# Side-chain substitutions in a minibinder for a PTS EIIA type-4 domain

The target is a PTS EIIA type-4 domain-containing protein from a Gemmatimonadota bacterium.

Target sequence: MSDRGGVAPPTAGDRVASTVDAADQGRELPAPARGVVLAHGGLAEALVAAVRQIAGATHDALVAVSHDGEGREELCARAMSELRGPRSLLFTDLPSGGCHLAALIVTRQRPDVPVITGVNLPMLLDFVFNRRLEFDELVPRLAVKGQVAIAGNRPRPQLR

Starting minibinder, 64 residues: MEYFAAMGFEREVLLELIGILERFIREHERLLAANAGSRHAARHYRKLLTGLRKDLRAFQALAA

Modelled complex:
Amino acid sequence: MSDRGGVAPPTAGDRVASTVDAADQGRELPAPARGVVLAHGGLAEALVAAVRQIAGATHDALVAVSHDGEGREELCARAMSELRGPRSLLFTDLPSGGCHLAALIVTRQRPDVPVITGVNLPMLLDFVFNRRLEFDELVPRLAVKGQVAIAGNRPRPQLR
Amino acid sequence: MEYFAAMGFEREVLLELIGILERFIREHERLLAANAGSRHAARHYRKLLTGLRKDLRAFQALAA
């Protein structure tokens, strides 16, 4: 891995996907984003646990914050306390729900933190593998990944 | 409300939050109207609207 060691000779190597991304070859990747999943009941923990089971050791990528009937102020305080490190992103379950309202309130104090609602498992799986992307690219990407994973079939008629 | 007062929101931010709450209220008013034929759904949205209107009054008081 020659691209790391304070190399005076530059970057002439091929375009290795793991070392070159949307940051336009030669720039440092942003710090990996911390995802905070804010959801009702046990949903946040279940989603984070499922991502960990499917994707393996992605510890520190996600943290769960459960809304268990506390008031708006307490929920905001708990969500705020998890927005740590150089970059954070909030995921919420329902666009018209109390978790999303709390996230919108909190991010007015933290305008550097984007919010994505309608969280699902495919969105979070994509997040943990792409959390070094700039937010201007990451956020629309995650929204699309969540949306395209949603499909339904009508019951199939019995054919003879 | 003491937590929100302690956060020290600037007035311009409070006005933005008031706008967000008004949008949530309008959305839930639409949902209530669209679900008027279900007593369960109507009760659900009325309860949410009561809470949202309480929050709106609290932020309006902070912005005064």

The site on the target spans two helical stretches, Arg72 to Met80 and Gly98 to Gln109, along with the loop from Pro95 to Gly97 and the strand residue His40. Its Leu101, Leu104 and Ile105 offer nonpolar surface, while Arg72, Glu73 and Arg108 carry charge. The binder meets this site with three helices.

All structures and binding outcomes here are computed predictions, and none is measured in an assay. Each candidate is built on and compared with the baseline, meaning the best design so far.

## p.Phe9Val

With p.Phe9Val, predicted binding goes down. Phe9 sits in the loop after the binder's first helix and rests against target Arg108 and Gln109, whereas Val9 cannot be placed with confidence. A short, branched side chain probably lacks the reach of the ring, although the uncertain placement limits that inference. The starting design remains the baseline.

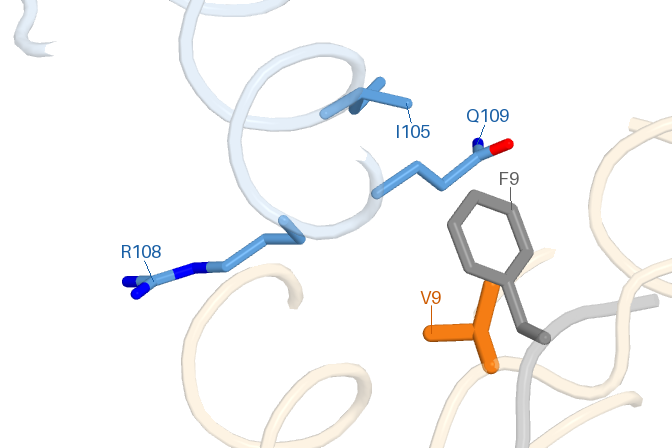
Close-up of p.Phe9Val, with the old side chain in gray, the new one in orange, and target Ile105, Arg108 and Gln109 in blue. The close-ups each come from a single predicted structure, whose polar contacts are dashed; the description keeps to bonds found in a majority of the models.

## p.Met1Gly and p.Leu21Val

With p.Met1Gly and p.Leu21Val applied, binding is predicted to be greatly enhanced. At the binder's N-terminus, Gly1 keeps the backbone hydrogen bond to target Glu73, which needs no side chain. In helix 2, Val21 only grazes target Leu101, where leucine packs against it. Binder Phe4 also gains a backbone hydrogen bond to Glu73.

The first helix may settle better against the target, but these contacts do not fully explain so large a gain, and neither substitution can be credited alone. Both enter the baseline.

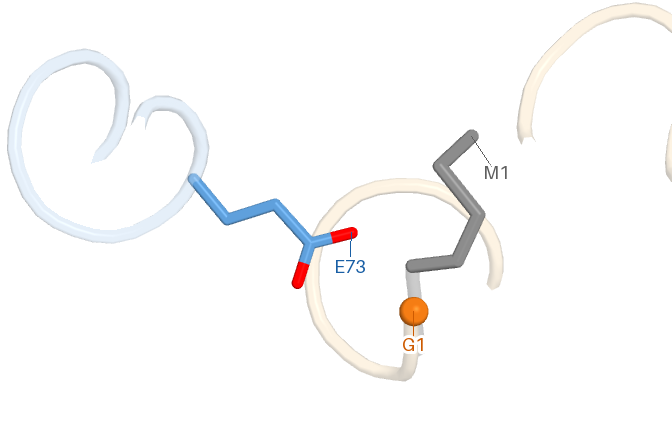
Close-up of p.Met1Gly beside target Glu73.

## p.Ala6Ser and p.Leu52Phe

The pair p.Ala6Ser and p.Leu52Phe is predicted to enhance affinity over the baseline. Position 6, in helix 1, makes no lasting target contact with either side chain. In helix 3, Leu52 only brushes target Arg72 and Leu101, while Phe52 packs against both, and binder Val21 now settles onto Leu101 too. The larger ring plausibly fills space between the proteins, though a contribution from serine cannot be excluded. Both substitutions are carried forward.

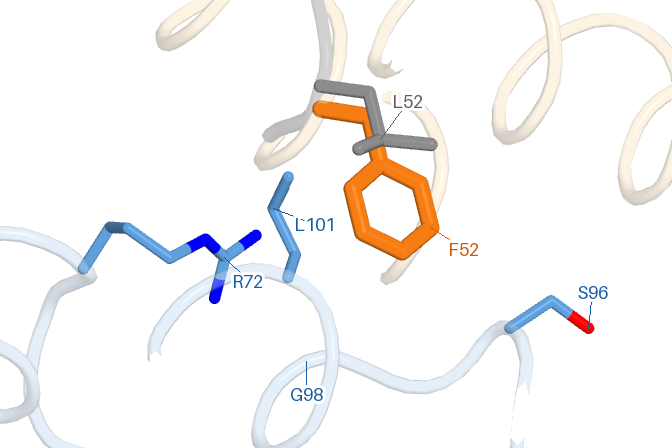
Close-up of p.Leu52Phe with target Arg72, Ser96, Gly98 and Leu101.

## p.Glu2Lys and p.Phe24His

Under p.Glu2Lys and p.Phe24His, modelled binding falls. Position 2, in helix 1, stays in marginal contact with target Glu73 despite its reversed charge. In helix 2, Phe24 lies across target Ser96, Leu101 and Leu104, but His24 retains only Ser96. The smaller, more polar ring probably suits the leucines less well, although the two substitutions are not separated. Neither is kept.

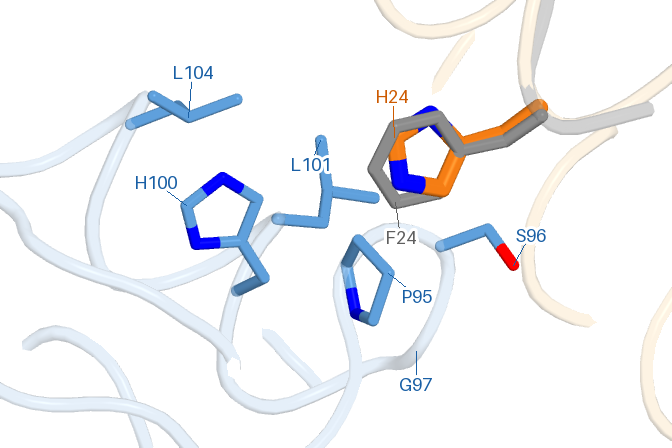
Close-up of p.Phe24His with target residues including Ser96, Leu101 and Leu104.

## p.Phe4Arg and p.Glu27Asp

Once p.Phe4Arg and p.Glu27Asp are applied, binding is expected to be greatly reduced. Phe4, in helix 1, packs against target Arg72, Glu73 and Ile105 and forms a backbone hydrogen bond with Glu73, while Arg4 holds no stable contact. Binder Gly1 also loses its bond to Glu73, and Tyr3 leaves target Cys76 and Ala77. In helix 2, the shorter Asp27 lacks the hydrogen bond that Glu27 makes to target Ser96.

Two parts of the interface thus suffer together, and either could contribute. The baseline stands.

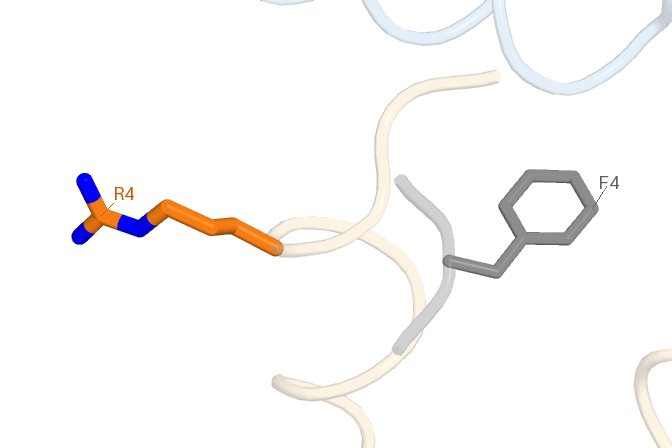
Close-up of p.Phe4Arg, with the old binder superimposed on the new pose.

## p.Ile20Val and p.Phe24Trp

Compared with the baseline, p.Ile20Val with p.Phe24Trp is predicted to reduce affinity. In helix 2, Ile20 lightly touches target Leu101, Leu104 and Arg108, and Val20 reaches only Leu104. Trp24 keeps the partners of phenylalanine and adds target Pro95 and His100. Binder Phe4 and Met7 gain packing, while Phe52 exchanges target Arg72 for Gly97.

A broader set of contacts is therefore no guarantee of a better design. The bulky indole may shift the fit, or the trimmed valine may cost something, but the contacts do not settle it. Both are set aside.

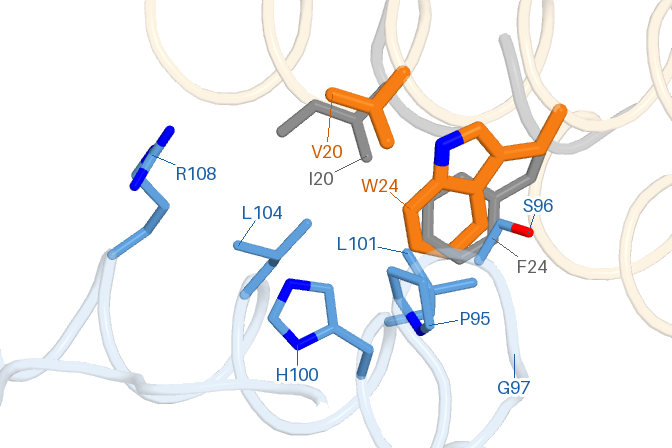
Close-up of p.Phe24Trp and p.Ile20Val with target residues including Pro95, His100, Leu101, Leu104 and Arg108.

## p.Phe4Lys

What happens to computed binding with p.Phe4Lys is that it drops sharply. Lys4 keeps none of the contacts that Phe4 has with target Arg72, Glu73 and Ile105. Binder Gly1 again loses its hydrogen bond, and Tyr3 moves from target Cys76 and Ala77 to Arg72.

This lone substitution isolates position 4. The ring appears to anchor the whole N-terminal segment, a job that a flexible, charged chain does poorly. Phe4 stays.

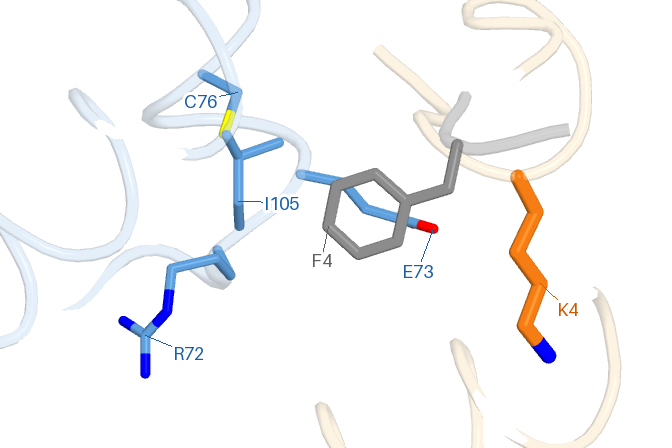
Close-up of p.Phe4Lys with target Arg72, Glu73, Cys76 and Ile105.

## p.Ser38Asn and p.Arg46Glu

With p.Ser38Asn and p.Arg46Glu in place, predicted binding is roughly maintained. Binder position 38 lies in a loop and position 46 in helix 3, and neither engages the target consistently before or after. That probably explains why even a charge reversal makes little difference. The baseline is unchanged.

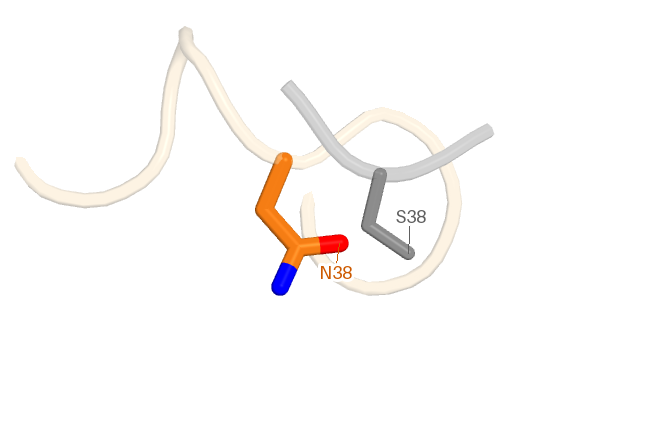
Close-up of p.Ser38Asn, with no target residue near enough to be drawn.

## p.Phe52Gln

Relative to the baseline, p.Phe52Gln is predicted to reduce affinity. Gln52 merely skims target Arg72 and Leu101, where the ring packs against both. Binder Val21 loses its packing on Leu101, although Ile20 gains some on target Leu104. Glutamine thus resembles the original leucine in its loose contact, supporting the inference that this space suits a broad aromatic face. Phe52 is retained.

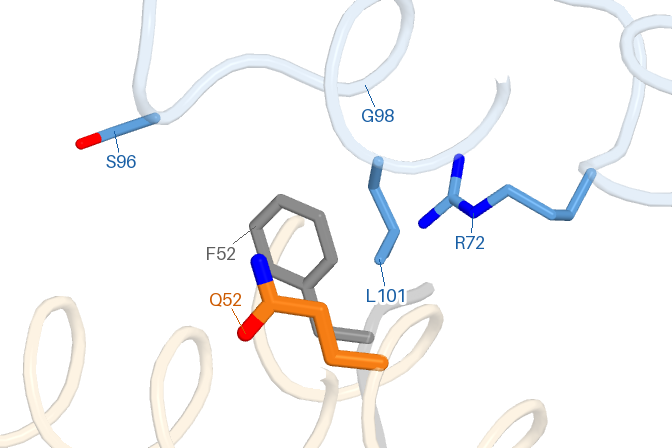
Close-up of p.Phe52Gln with target Arg72, Ser96, Gly98 and Leu101.

## p.Phe4Val and p.Met7His

With p.Phe4Val and p.Met7His, modelled binding goes down steeply. Val4 keeps only a glancing contact with target Ile105. Further along helix 1, His7 still lies against target Gln109 but lacks the backbone hydrogen bond of Met7. Binder Glu2, Tyr3 and Ile20 pick up contacts, while Phe52 and Asp55 stop packing against target Arg72.

Valine is nonpolar, so the result suggests that position 4 needs size as well as hydrophobicity, though histidine may share the blame. Neither substitution is adopted.

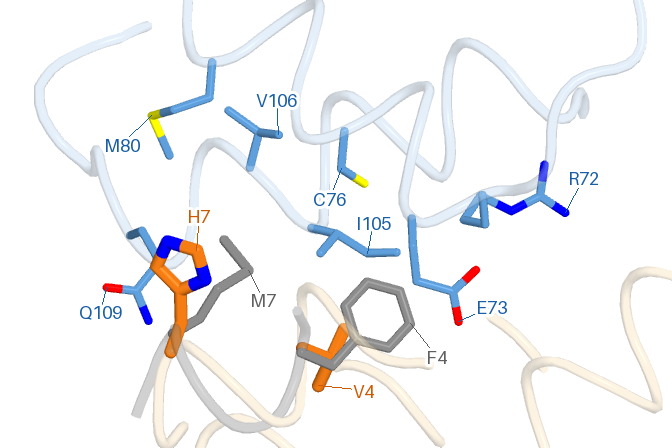
Close-up of p.Phe4Val and p.Met7His with target residues including Arg72, Glu73, Ile105 and Gln109.

## p.Leu48Glu

After p.Leu48Glu, binding is expected to be enhanced. Leu48, in helix 3, has no persistent target contact, whereas Glu48 just reaches target His40 and Gly98. Packing also appears between binder Met7 and target Ile105, Glu27 and target Ser96, and Phe52 and target Gly98, while Met7 gives up its backbone hydrogen bond to Gln109.

A carboxylate may suit the polar edge near His40 better than leucine does. Its direct contacts are faint, however, so the benefit could come from the adjustments elsewhere. Glu48 joins the baseline.

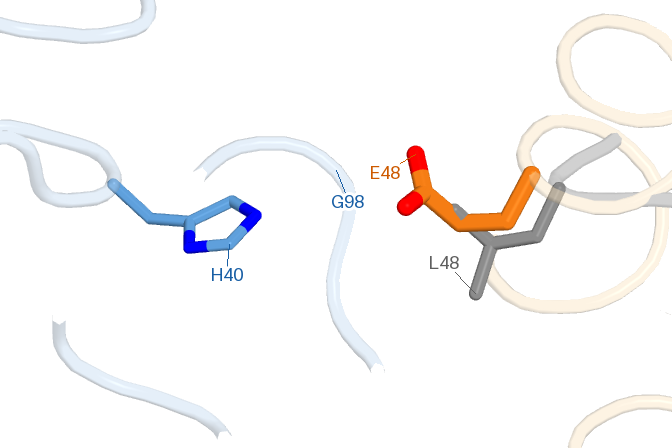
Close-up of p.Leu48Glu with target His40 and Gly98.

## p.Phe24Pro and p.Gly51Ile

Together, p.Phe24Pro and p.Gly51Ile are predicted to reduce affinity greatly. In this baseline, Phe24 covers target Ser96, His100 and Leu101, and Pro24 keeps only Ser96. Binder Phe9 also loses its packing against target Gln109. In helix 3, position 51 grazes target Arg72 with either residue.

Proline removes the aromatic surface and lacks the backbone NH that a helix uses for hydrogen bonding, so it may also distort helix 2. The share due to isoleucine is unknown, and both are dropped.

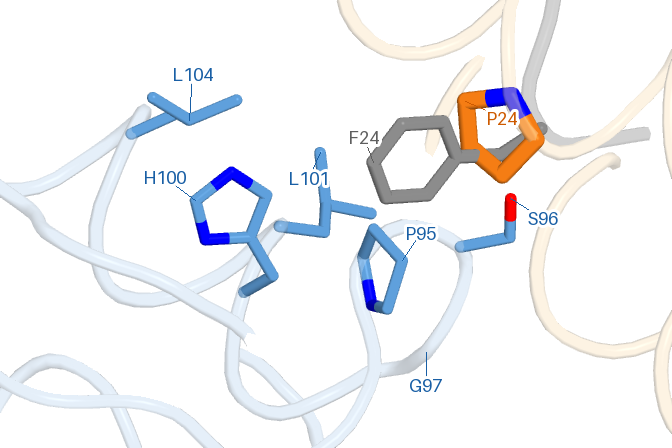
Close-up of p.Phe24Pro with target residues including Ser96, His100 and Leu101.

## p.Phe9Ile and p.Gly51Ala

Given p.Phe9Ile and p.Gly51Ala, computed binding declines. Phe9 now packs against target Ile105, Arg108 and Gln109, but Ile9 manages only a light touch on Gln109. Ala51, like glycine, hardly meets target Arg72. Binder Met7 and Glu27 regain hydrogen bonds, though Glu27 loses its packing and Phe52 trades target Arg72 for Gly97.

As with valine, a branched aliphatic chain seems a poor substitute for the ring at position 9, although it is not tested alone here. The baseline holds.

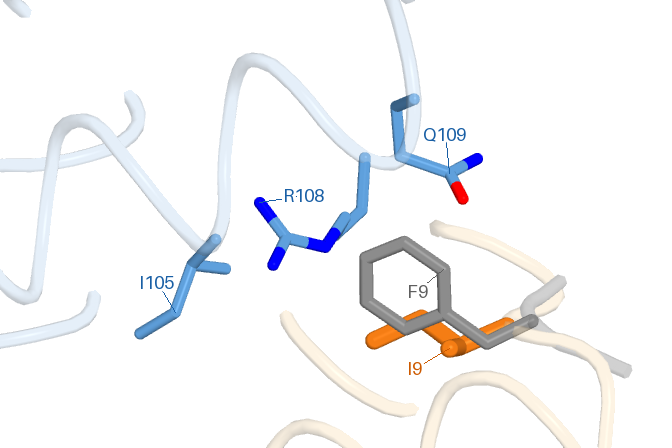
Close-up of p.Phe9Ile with target Ile105, Arg108 and Gln109.

## p.Val13Tyr and p.Phe24Thr

With p.Val13Tyr and p.Phe24Thr applied, predicted binding is much reduced. Tyr13, in helix 2, preserves the packing against target Arg108 and adds a hydrogen bond to the backbone of target Leu104. Thr24 loses target His100 and Leu101 and scarcely reaches Ser96. Binder Tyr3, Met7 and Phe52 gain contacts, but Phe9 comes off target Ile105 and Leu17 off Arg108.

The new hydrogen bonds apparently cannot repay the lost packing, whether the cost comes from the small threonine, the bulky tyrosine or both. Neither is carried forward.

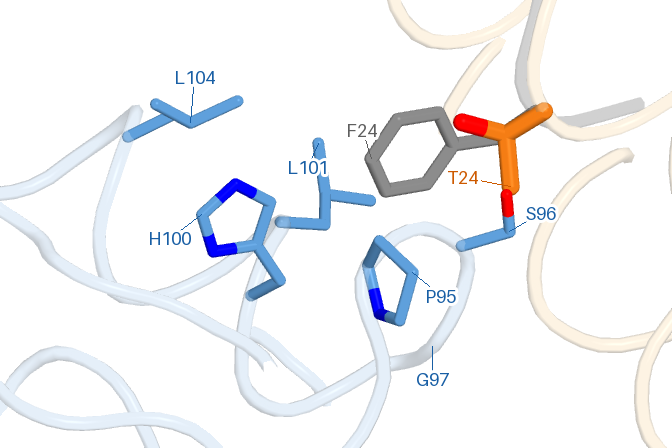
Close-up of p.Phe24Thr with target residues including Ser96, His100, Leu101 and Leu104.

## p.Phe9Glu

Against the baseline, p.Phe9Glu is predicted to lower affinity by a large margin. Glu9 has no steady hold on the target, so the ring's packing against Ile105, Arg108 and Gln109 disappears. Binder Glu2 and Tyr3 gain hydrogen bonds, while Glu27 and Phe52 lose contact with target Ser96 and Gly98, respectively.

No salt bridge forms between Glu9 and target Arg108. That arginine probably serves position 9 as a surface to lie against more than as a charge to pair with. Phe9 stays.

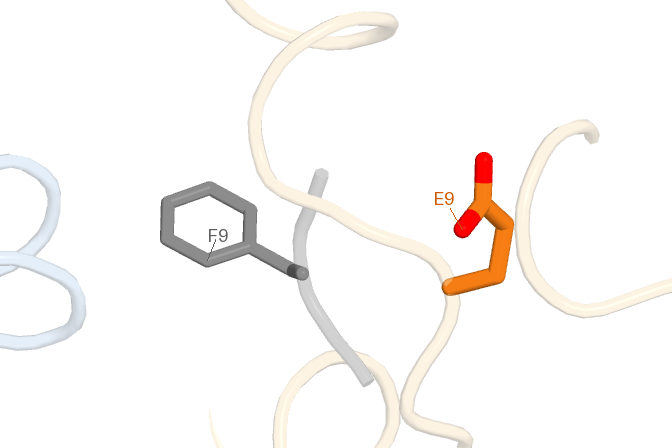
Close-up of p.Phe9Glu, with the old binder superimposed on the new pose.

## p.Met7Leu and p.Phe24His

With p.Met7Leu and p.Phe24His, expected binding goes down. Leu7 keeps target Gln109 but loses the contact that methionine makes with Ile105. His24 lies against target Ser96 and Leu101 but no longer His100. Each substitution gives up some packing, so either may matter, though both candidates carrying His24 fall short of their baselines. Neither is kept.

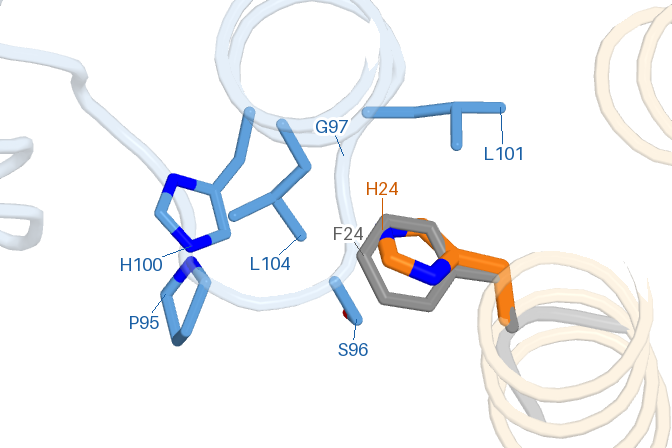
Close-up of p.Phe24His with target residues including Ser96, His100 and Leu101.

## The final design

The best design overall carries p.Met1Gly, p.Ala6Ser, p.Leu21Val, p.Leu48Glu and p.Leu52Phe. It is predicted to bind far better than the starting design, and its interface is modelled with confidence.

Final sequence: GEYFASMGFEREVLLELIGIVERFIREHERLLAANAGSRHAARHYRKELTGFRKDLRAFQALAA

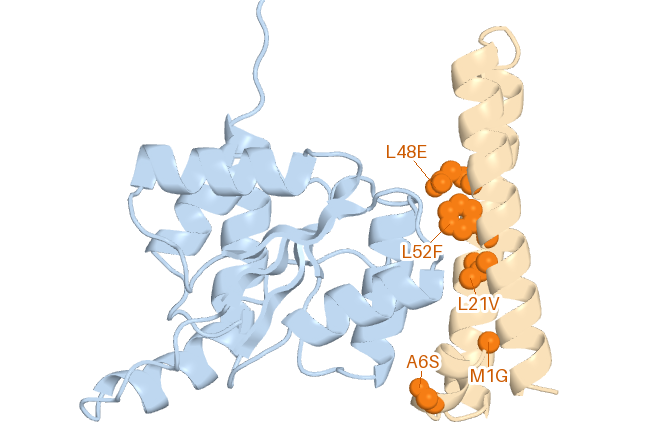
The whole final complex, with the target in pale blue, the binder in pale orange and the side chains that differ from the start as orange spheres.

## What this target wants from a binder

The predictions favor phenylalanine at four binder positions. Phe4 lies against target Arg72, Glu73 and Ile105, and Phe9 against Ile105, Arg108 and Gln109. Phe24 covers target Ser96, His100 and Leu101, and Phe52 meets Arg72, Gly98 and Leu101. Single substitutions support positions 4, 9 and 52, while the case for position 24 rests on consistent results from paired ones.

Around these rings, the favored design places nonpolar side chains at binder positions 7, 13, 17, 20, 21 and 59, with Tyr3 against target Cys76 and Ala77. Binder Glu16 and Asp55 form salt bridges with target Arg108 and Arg72, respectively, and the N-terminal backbone bonds to target Glu73. Glutamate is preferred to leucine at position 48, and Gly1 and Val21 are favored as a pair.

The predictions disfavor charged or small branched residues at positions 4 and 9, and glutamine at 52. Candidates with histidine, tryptophan, threonine or proline at 24 also fare worse. Above all, they favor preserving the fit of the four rings, since contacts gained elsewhere do not make up for replacing one in any of these candidates.